Designing a minibinder against a bacterial tRNA-specific adenosine deaminase

Our target was a bacterial tRNA-specific adenosine deaminase, an enzyme that converts adenosine to inosine in transfer RNA. The site was a patch of helices and strands, with nonpolar side chains lying among charged and polar ones.

Target sequence: MTTHEQFLAQAIELARHNVEERGGRPFGAVLVRDGAVVATGVNEMGASGDPTAHAELQAIRAAARALGALRLDGCTVYASGHPCPMCLAAMTMAGVTAVYYAHSNDEGAPYGLSTAGVYAELAKPLADQAMTIRHLPVRVGGLDLYGLWRDRQRG

Starting binder, a helical protein of 94 residues: MEEEEILDKLLYKAFQEGRAELKEIAKEKGISEEDFKNGLNYAAVKINISIEDPNYKGGRKEFLALAKENNYEKMVEIAYDYMLEYYKEKGILK

The two are predicted to dock like this:
């Protein structure tokens, strides 16, 4: 097996353990930098009651804690299943440079595990999405909110 | 400090600080650099699985205790044991 395939097999083992020993959903992730594991994650939605507790997001959070950093530049994520749009956005925002996954959305679809529909929805113009998305440009007096934040950084 | 932060920092620190020592031990046993990297990565994943395994020696509680004591030496020892398991399973060591 290639190095990528070895990390994917490890993500799948995390997923298997999550199902068999924790009663969780079949998702695991391994986050790697410079060929070394930095952090792992499993789906904890049921265990935590957090609808965002996807394996990839858990791995990103753990890596940020381990490294003491908000950026994960140079990191690669290996996911047992196709990352959902939330996890892909999180990887993008954190600076993750690559993601590999083993099980496709087509494989997950018969089990209700595919996020293909979410990808399709998000690809629409905002006005055409089912969610009501409105810009209401409220201002509060003379408050320059982003200026306030900037100025506190000056000390 | 949040318990998860303490644990994640200990895990990362243990692999960082123990890496050179573990590499020399692997080299003494004739283990290739590739097999060393694979063994260490196997150990990292197994430790993360063990933390969440309700049947492993107190699981998360035991690992949190090590983290609170900053006992990276014991974490490196655990990693070494998992590396040996990997090498035996792959037929790299007897």
């Amino acid at each position: 097996m290639t190095t990528h395939e070895q990390f994917l097999a490890q993500a799948i083992e995390l997923a298997r353990h999550n199902v068999e020993e924790r009663g969780g959903r079949p998702f695991g992730a391994v986050l790697v930098r410079d060929g070394a594991v930095v952090a792992t994650g499993v789906n904890e939605m049921g265990a935590s009651g957090d609808p965002t507790a996807h394996a990839e997001l858990q791995a990103i959070r753990a890596a940020a804690r381990a490294l003491g950093a908000l950026r994960l530049d140079g990191c690669t994520v290996y996911a047992s299943g196709h990352p959902c749009p939330m996890c892909l956005a999180a990887m993008t925002m954190a600076g993750v440079t690559a993601v590999y996954y083993a099980h496709s959305n087509d494989e997950g679809a018969p089990y209700g595990l595919s996020t293909a529909g979410v990808y399709a929805e998000l690809a629409k113009p905002l006005a055409d999405q089912a969610m009501t998305i409105r810009h209401l440009p409220v201002r509060v007096g003379g408050l320059d909110l982003y200026g306030l934040w900037r100025d506190r950084q000056r000390g | 400090m949040e318990e998860e932060e303490i644990l994640d920092k200990l895990l990362y620190k243990a692999f960082q600080e123990g890496r050179a020592e573990l590499k020399e031990i692997a080299k003494e046993k004739g283990i290739s650099e590739e097999d060393f990297k694979n063994g260490l990565n196997y150990a990292a994943v197994k430790i993360n699985i063990s933390i969440e395994d309700p049947n492993y020696k107190g699981g998360r509680k035991e690992f949190l205790a090590l983290a609170k004591e900053n006992n990276y030496e014991k974490m490196v020892e655990i990693a070494y044991d998992y590396m040996l398991e990997y090498y035996k399973e792959k037929g790299i060591l007897k």

All the structures and binding outcomes here came from computation, and none was measured. Each design was made from the best one so far, the template, and compared with it. Substitutions always refer to the binder.

Design 1. The Lys9Met/Asp53Leu substitutions were predicted to reduce affinity sharply. In the template, Lys9 on helix 1 rested against the target's Ala66, while Asp53, in the loop after helix 2, hydrogen-bonded to the target's His17. Leucine removed a negative charge near the target's Glu21, but could not make that hydrogen bond. The variant had no reliable placement on the target, and either change could have been responsible.

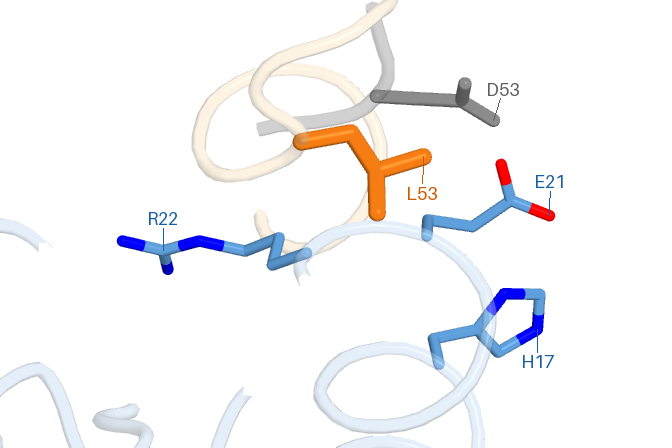
Asp53Leu beside the target's His17, Glu21 and Arg22, with the old side chain gray, the new one orange and target residues blue. Only one of the repeated predictions is pictured each time, with dashes for its possible hydrogen bonds; some don't hold up in repeat predictions, and the text doesn't count them.

Design 2. For Glu2Asp/Lys46Glu/Glu52Lys, the predicted outcome was a large loss of affinity. Glu2 and Lys46 had no steady contact with the target. Glu52, on helix 2, formed a salt bridge with the target's Arg22 while sitting near its Glu44. Lysine would have traded that attraction to Arg22 for repulsion, but with other changes present and no dependable model of the complex, the cause stayed open.

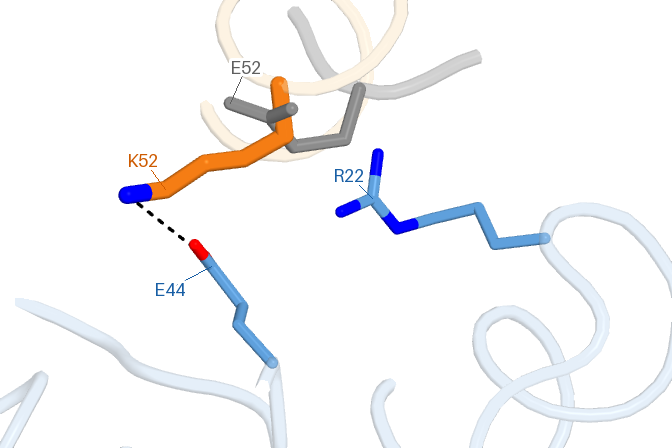
Glu52Lys with the target's Arg22 and Glu44.

Design 3. Looking at Ile47Leu/Glu52Arg, the computed binding verdict was about neutral, and the template stayed. Position 47 made no steady target contact before or after. Arg52 gave up the salt bridge to the target's Arg22, keeping a backbone hydrogen bond to it instead. Elsewhere, the binder's Glu5 settled against the target's Arg65, and Asp53 was no longer close to the target's Glu21. Gains and losses may have balanced.

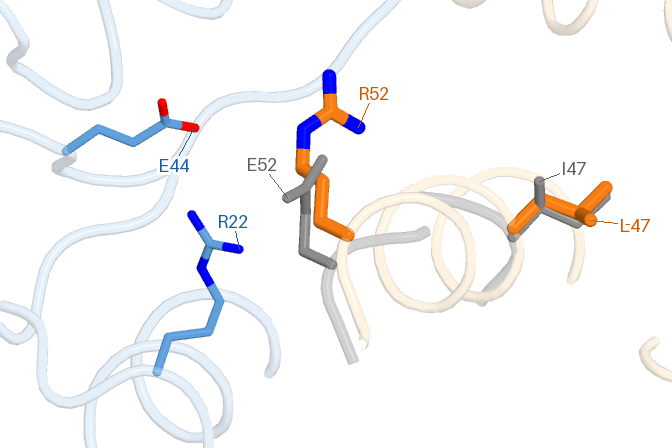
Glu52Arg and Ile47Leu, with the target's Arg22 and Glu44.

Design 4. The Glu5Lys/Glu62His variant was expected to bind far less tightly than the template. Glu5 on helix 1 only grazed the target's Arg65, and Glu62 on helix 3 had no steady target contact. No trustworthy complex emerged. Placing lysine near an arginine may have been costly, although an effect of His62 on the binder's fold was also possible.

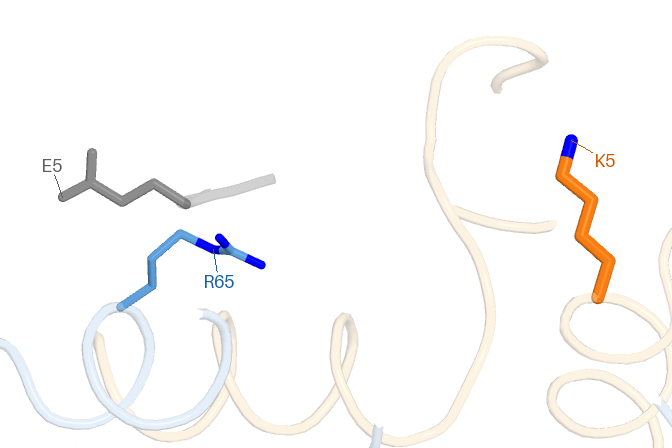
Glu5Lys near the target's Arg65, with the variant laid onto the earlier design's pose.

Design 5. Predicted affinity after Tyr12Met/Glu52Asp/Asp53Lys stood far below that of the template. Tyr12 on helix 1 had hydrogen-bonded to the target's Arg33 and lain against its Val38, Ala66 and Leu67. Methionine offered neither the ring nor the hydroxyl. Meanwhile, the acid facing the target's Arg22 was shortened and the partner of its His17 reversed in charge. The binding mode became uncertain, and no single change could be blamed.

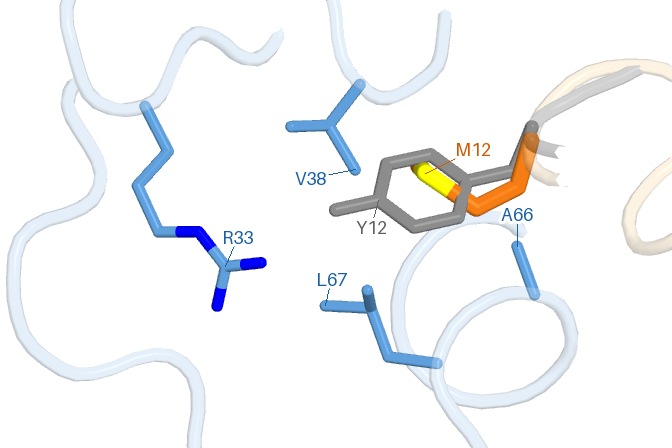
Tyr12Met among the target's Arg33, Val38, Ala66 and Leu67.

Design 6. The Glu52Gln/Asp53Glu substitutions reduced predicted affinity. Both looked conservative, yet glutamine lacked the charge for a salt bridge to the target's Arg22, and glutamate pushed the carboxylate at 53 one carbon farther out. That may have spoiled the hydrogen bond to the target's His17, though the modelled complex was too uncertain to tell.

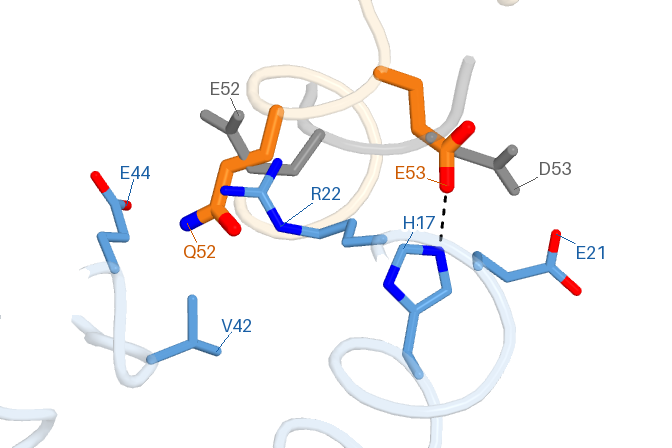
Asp53Glu and Glu52Gln, with the target's His17, Glu21, Arg22, Val42 and Glu44.

Design 7. For Arg19Gln/Val45Gly, the prediction was a steep loss of affinity. Arg19 on helix 1 had merely brushed the target's Ala36, whereas Val45 on helix 2 sat against its Gln10 and Leu14. Glycine removes that nonpolar bulk and also tends to destabilize helices. This made it the likelier culprit, but it was not tested alone, and the variant could not be placed with confidence.

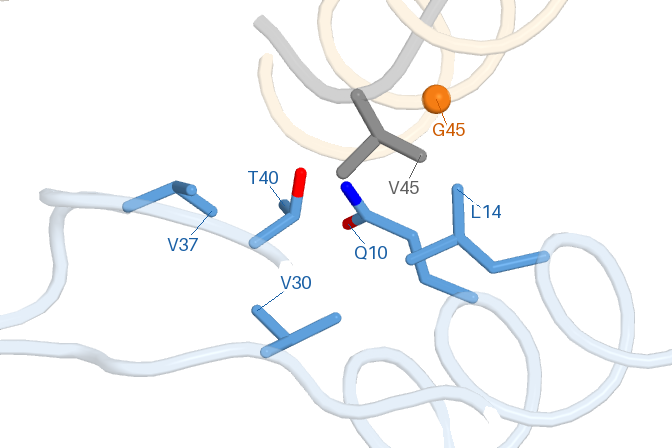
Val45Gly facing the target's Gln10, Leu14, Val30, Val37 and Thr40.

Design 8. Looking at Asp8Tyr/Asn48Gln, the modelled verdict was strongly unfavorable. Asp8 on helix 1 had fitted against the target's Ala62, Arg65 and Ala66, forming a salt bridge with the arginine. Asn48 on helix 2 had hydrogen-bonded to the target's Thr40. A bulky neutral ring and a longer amide could each have upset these close fits, and no convincing bound arrangement was found.

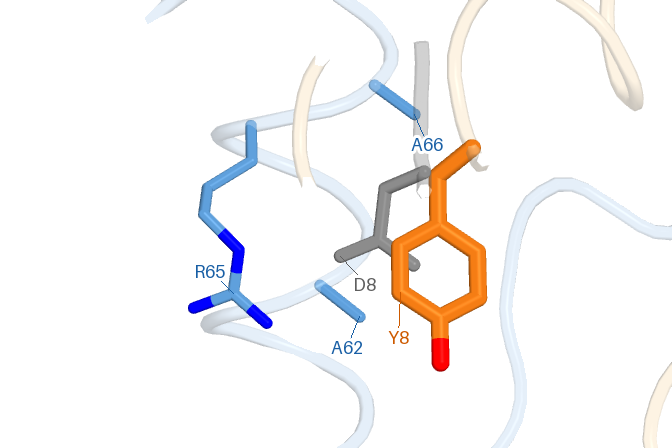
Asp8Tyr against the target's Ala62, Arg65 and Ala66.

Design 9. The Glu52Arg/Leu64Lys variant was expected to bind more tightly than the template, and it became the new template. Where glutamate had paired with the target's Arg22, arginine now formed a salt bridge with its Glu44. It also lay against the target's Arg22 and Val42, made a backbone hydrogen bond to Arg22, and hydrogen-bonded to both the side chain and backbone of Thr40. Arginine's length and broad hydrogen-bonding tip plausibly suited this reach. However, the same residue had made fewer contacts and brought no predicted gain in design 3, so its partner substitution may have mattered, even though position 64 on helix 3 had no steady target contact.

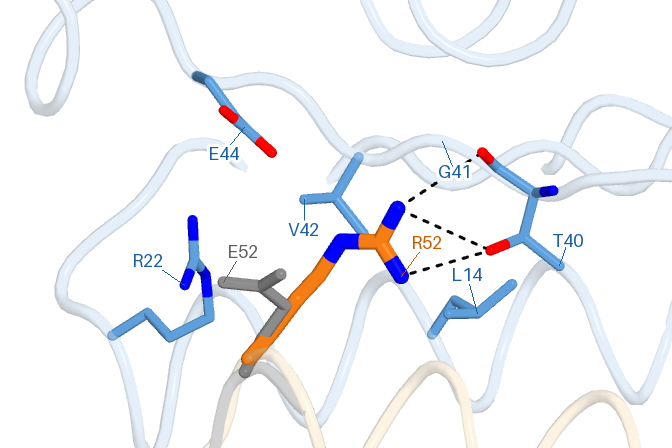
Glu52Arg among the target's Leu14, Arg22, Thr40, Gly41, Val42 and Glu44.

Design 10. Computed affinity after Asn41Trp/Ile49Met fell well below that of the template. Both positions were on helix 2. Asn41 had nestled against the target's Phe7 and Val37 and hydrogen-bonded to the backbone of Gly35 and Val37, a job suited to a small amide. Ile49 had covered the target's Leu14 and His17. Tryptophan probably could not fit or reproduce those bonds, but without a reliable complex, methionine could not be cleared either.

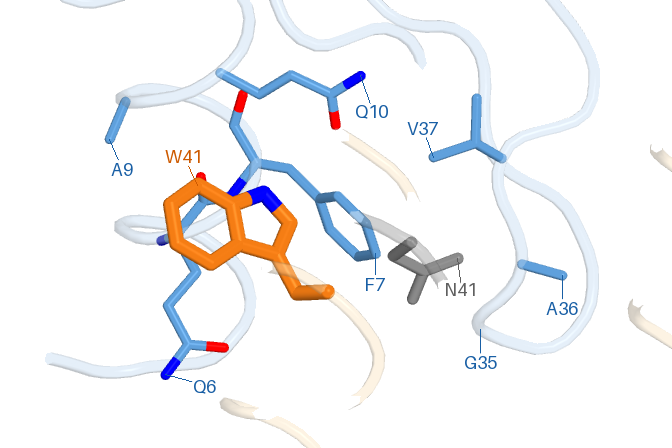
Asn41Trp with nearby target residues, including Phe7, Gln10, Gly35 and Val37.

Design 11. The Leu10Phe/Lys68Glu/Asn70Glu substitutions greatly enhanced predicted affinity and were carried forward into the template. None of these positions, in helix 1, helix 3 and the following loop, touched the target steadily before or after. The binder's Val45 gained contact with the target's Val30, while Arg52 lost its salt bridge to the target's Glu44. These shifts did not explain so large a gain. Phenylalanine might have firmed up the fold, or the added negative charge might have suited an arginine-rich site, but neither idea was tested separately.

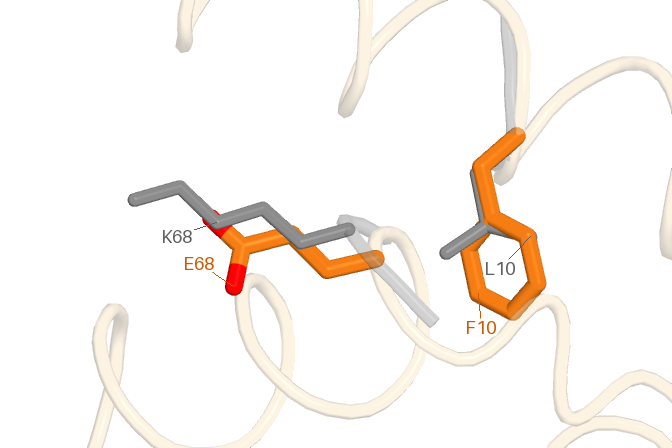
Leu10Phe and Lys68Glu, with no target residue close enough to be drawn.

Design 12. For Glu2Ser/Glu4Arg, the predicted outcome was a heavy loss of affinity. Glu2 had no steady partner, but in this template Glu4 on helix 1 both touched the target's Arg65 and formed a salt bridge with it. Arginine would have set like charges together there, a plausible reason why no credible complex was obtained.

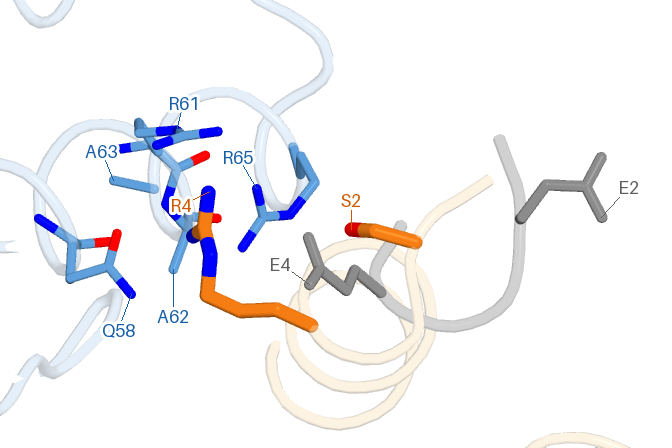
Glu4Arg and Glu2Ser near the target's Gln58, Arg61, Ala62 and Arg65, with the variant laid onto the earlier design's pose.

Design 13. Looking at Glu4Arg/Asp8Glu, the computed verdict was very unfavorable. These positions, a helical turn apart, had both formed salt bridges with the target's Arg65. One acid was now reversed in charge and the other lengthened. The model could not settle on a bound position, so keeping a negative charge at 8 was apparently not enough.

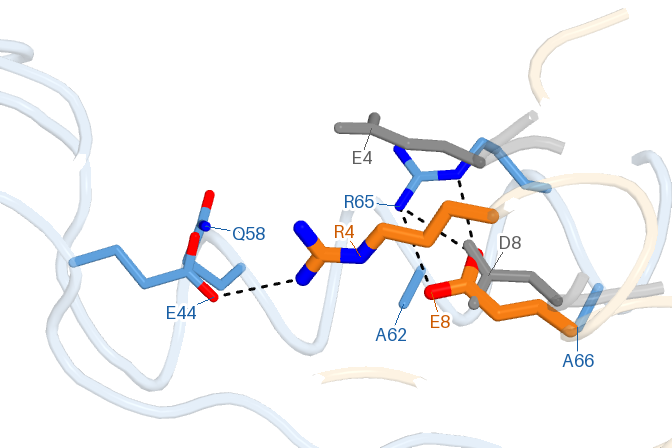
Asp8Glu and Glu4Arg, with the target's Glu44, Gln58, Ala62, Arg65 and Ala66.

Design 14. The Glu4Arg/Glu89Lys/Ile92Leu variant was expected to bind much more weakly than the template, and its placement was unreliable. Glu89 on helix 4 and Ile92 in the tail had no steady target contacts. Suspicion again fell on losing Glu4's salt bridge to the target's Arg65, since Glu4Arg had now fared badly with different companions.

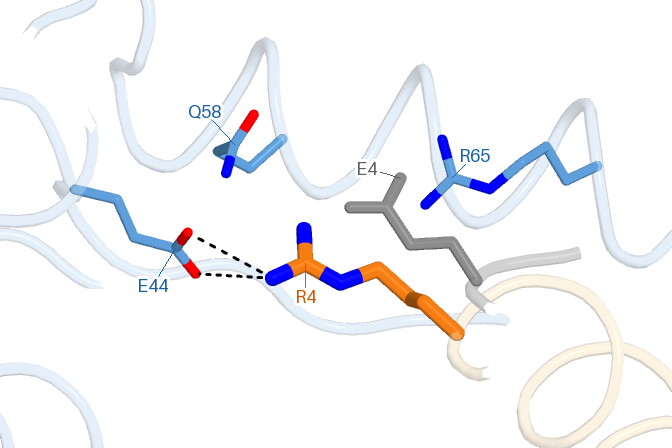
Glu4Arg with the target's Glu44, Gln58 and Arg65.

Design 15. Predicted affinity after Asp8Glu/Lys46His stood far below that of the template. Lys46 on helix 2 had no steady target contact, while Asp8 had sat snugly against the target's Ala62, Arg65 and Ala66. The extra carbon may have been awkward there, or histidine may have disturbed the binder itself. No dependable structure was available to decide.

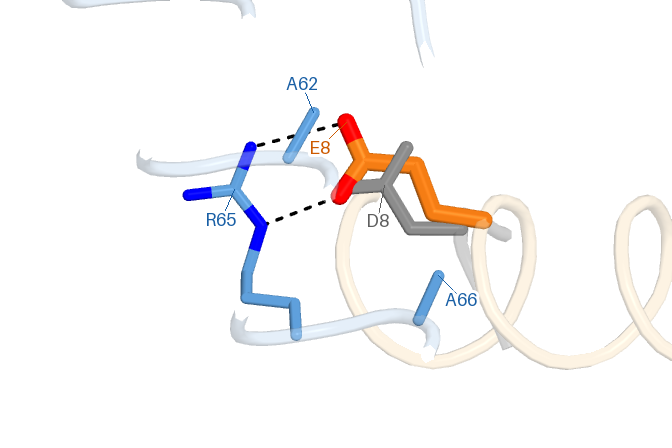
Asp8Glu beside the target's Ala62, Arg65 and Ala66.

Design 16. The Asp8Glu/Glu73Lys substitutions reduced modelled affinity. Here Glu8 kept aspartate's contacts with the target's Ala62, Arg65 and Ala66, salt bridge included, and position 73 on helix 4 still had no steady target contact. However, the binder's Glu4 lost its salt bridge to Arg65, and Val45 lost touch with the target's Val30. Glutamate could therefore fit, perhaps at a cost to other contacts, although the charge reversal at 73 may have contributed.

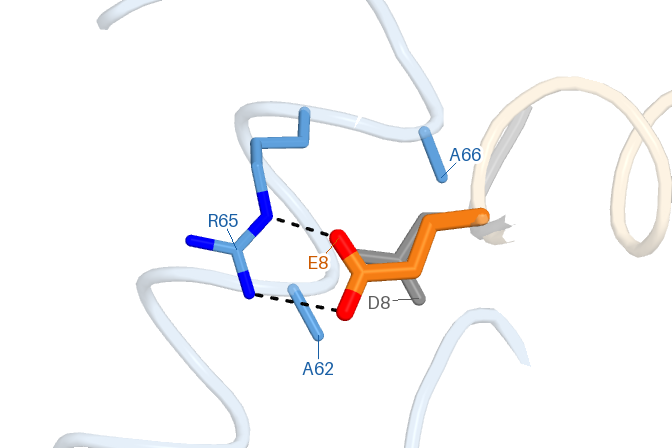
Asp8Glu with the target's Ala62, Arg65 and Ala66.

Design 17. For Glu4Arg/Asp8Glu/Ala67Ser, the prediction was a large loss of affinity. Arg4 left the target's Arg65 and formed a salt bridge with its Glu44, close to the like charge of its Arg22. Glu8 still paired with Arg65 but no longer lay against Ala62 or Ala66, and the binder's Lys9 also lost Ala66. Position 67 on helix 3 made no steady target contact either way. Helix 1 seemed to have shifted, and the new salt bridge apparently did not compensate.

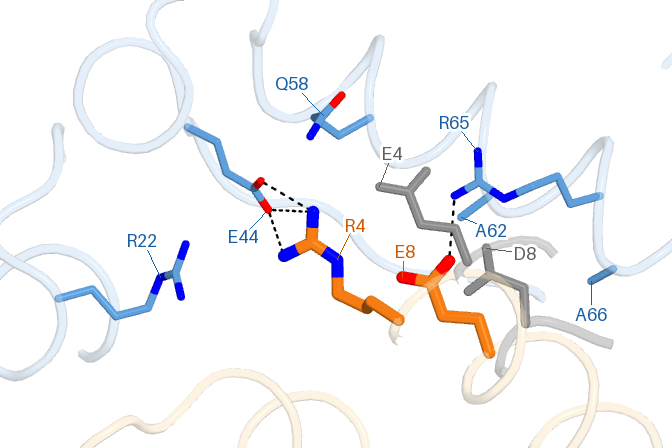
Asp8Glu and Glu4Arg, with the target's Arg22, Glu44, Gln58, Ala62, Arg65 and Ala66.

The best overall was design 11, which carried Leu10Phe/Glu52Arg/Leu64Lys/Lys68Glu/Asn70Glu. It was predicted to bind far better than the starting binder, with a confidently modelled interface.

Final sequence: MEEEEILDKFLYKAFQEGRAELKEIAKEKGISEEDFKNGLNYAAVKINISIRDPNYKGGRKEFKALAEEENYEKMVEIAYDYMLEYYKEKGILK

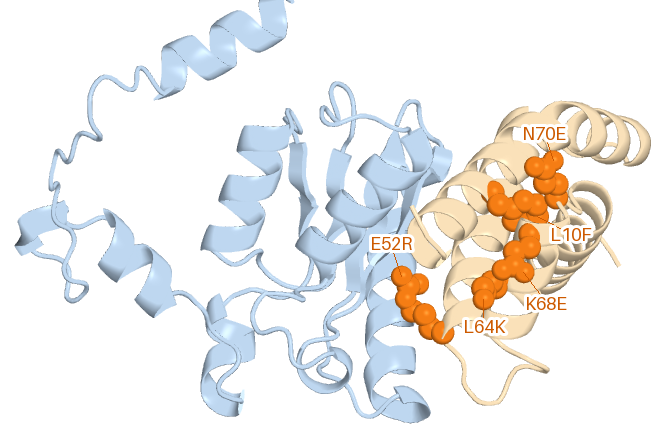
The whole final complex, with the target pale blue, the binder pale orange and side chains that differ from the start as orange spheres.

So what did this target want from a binder? On helix 1, the predictions favored acidic residues around the target's Arg65: Glu4 and the short Asp8 for salt bridges, with Glu5 alongside. They also retained Tyr12, whose ring and hydroxyl suited the target's nonpolar Val38, Ala66 and Leu67 and its nearby Arg33.

On helix 2, they favored small amides at 41 and 48, hydrogen-bonding to the target's backbone at Gly35 and Val37 and to Thr40, and branched nonpolar residues at 45 and 49 over its Leu14. Arginine at 52 was favored in some sequence contexts, reaching the target's Thr40 and Val42, and did not need a salt bridge to Glu44. In the following loop, Asp53 hydrogen-bonded to the target's His17, and Asn55 to its Glu21.

The predictions argued against positive charge at 4 or 5, longer or bulkier residues at 8, 41 and 48, glycine at 45, and replacing Tyr12 or Asp53. Every substitution came with others, so these preferences remained inferences. Positions away from the interface also deserved attention, since the largest predicted gain came from residues with no steady target contact.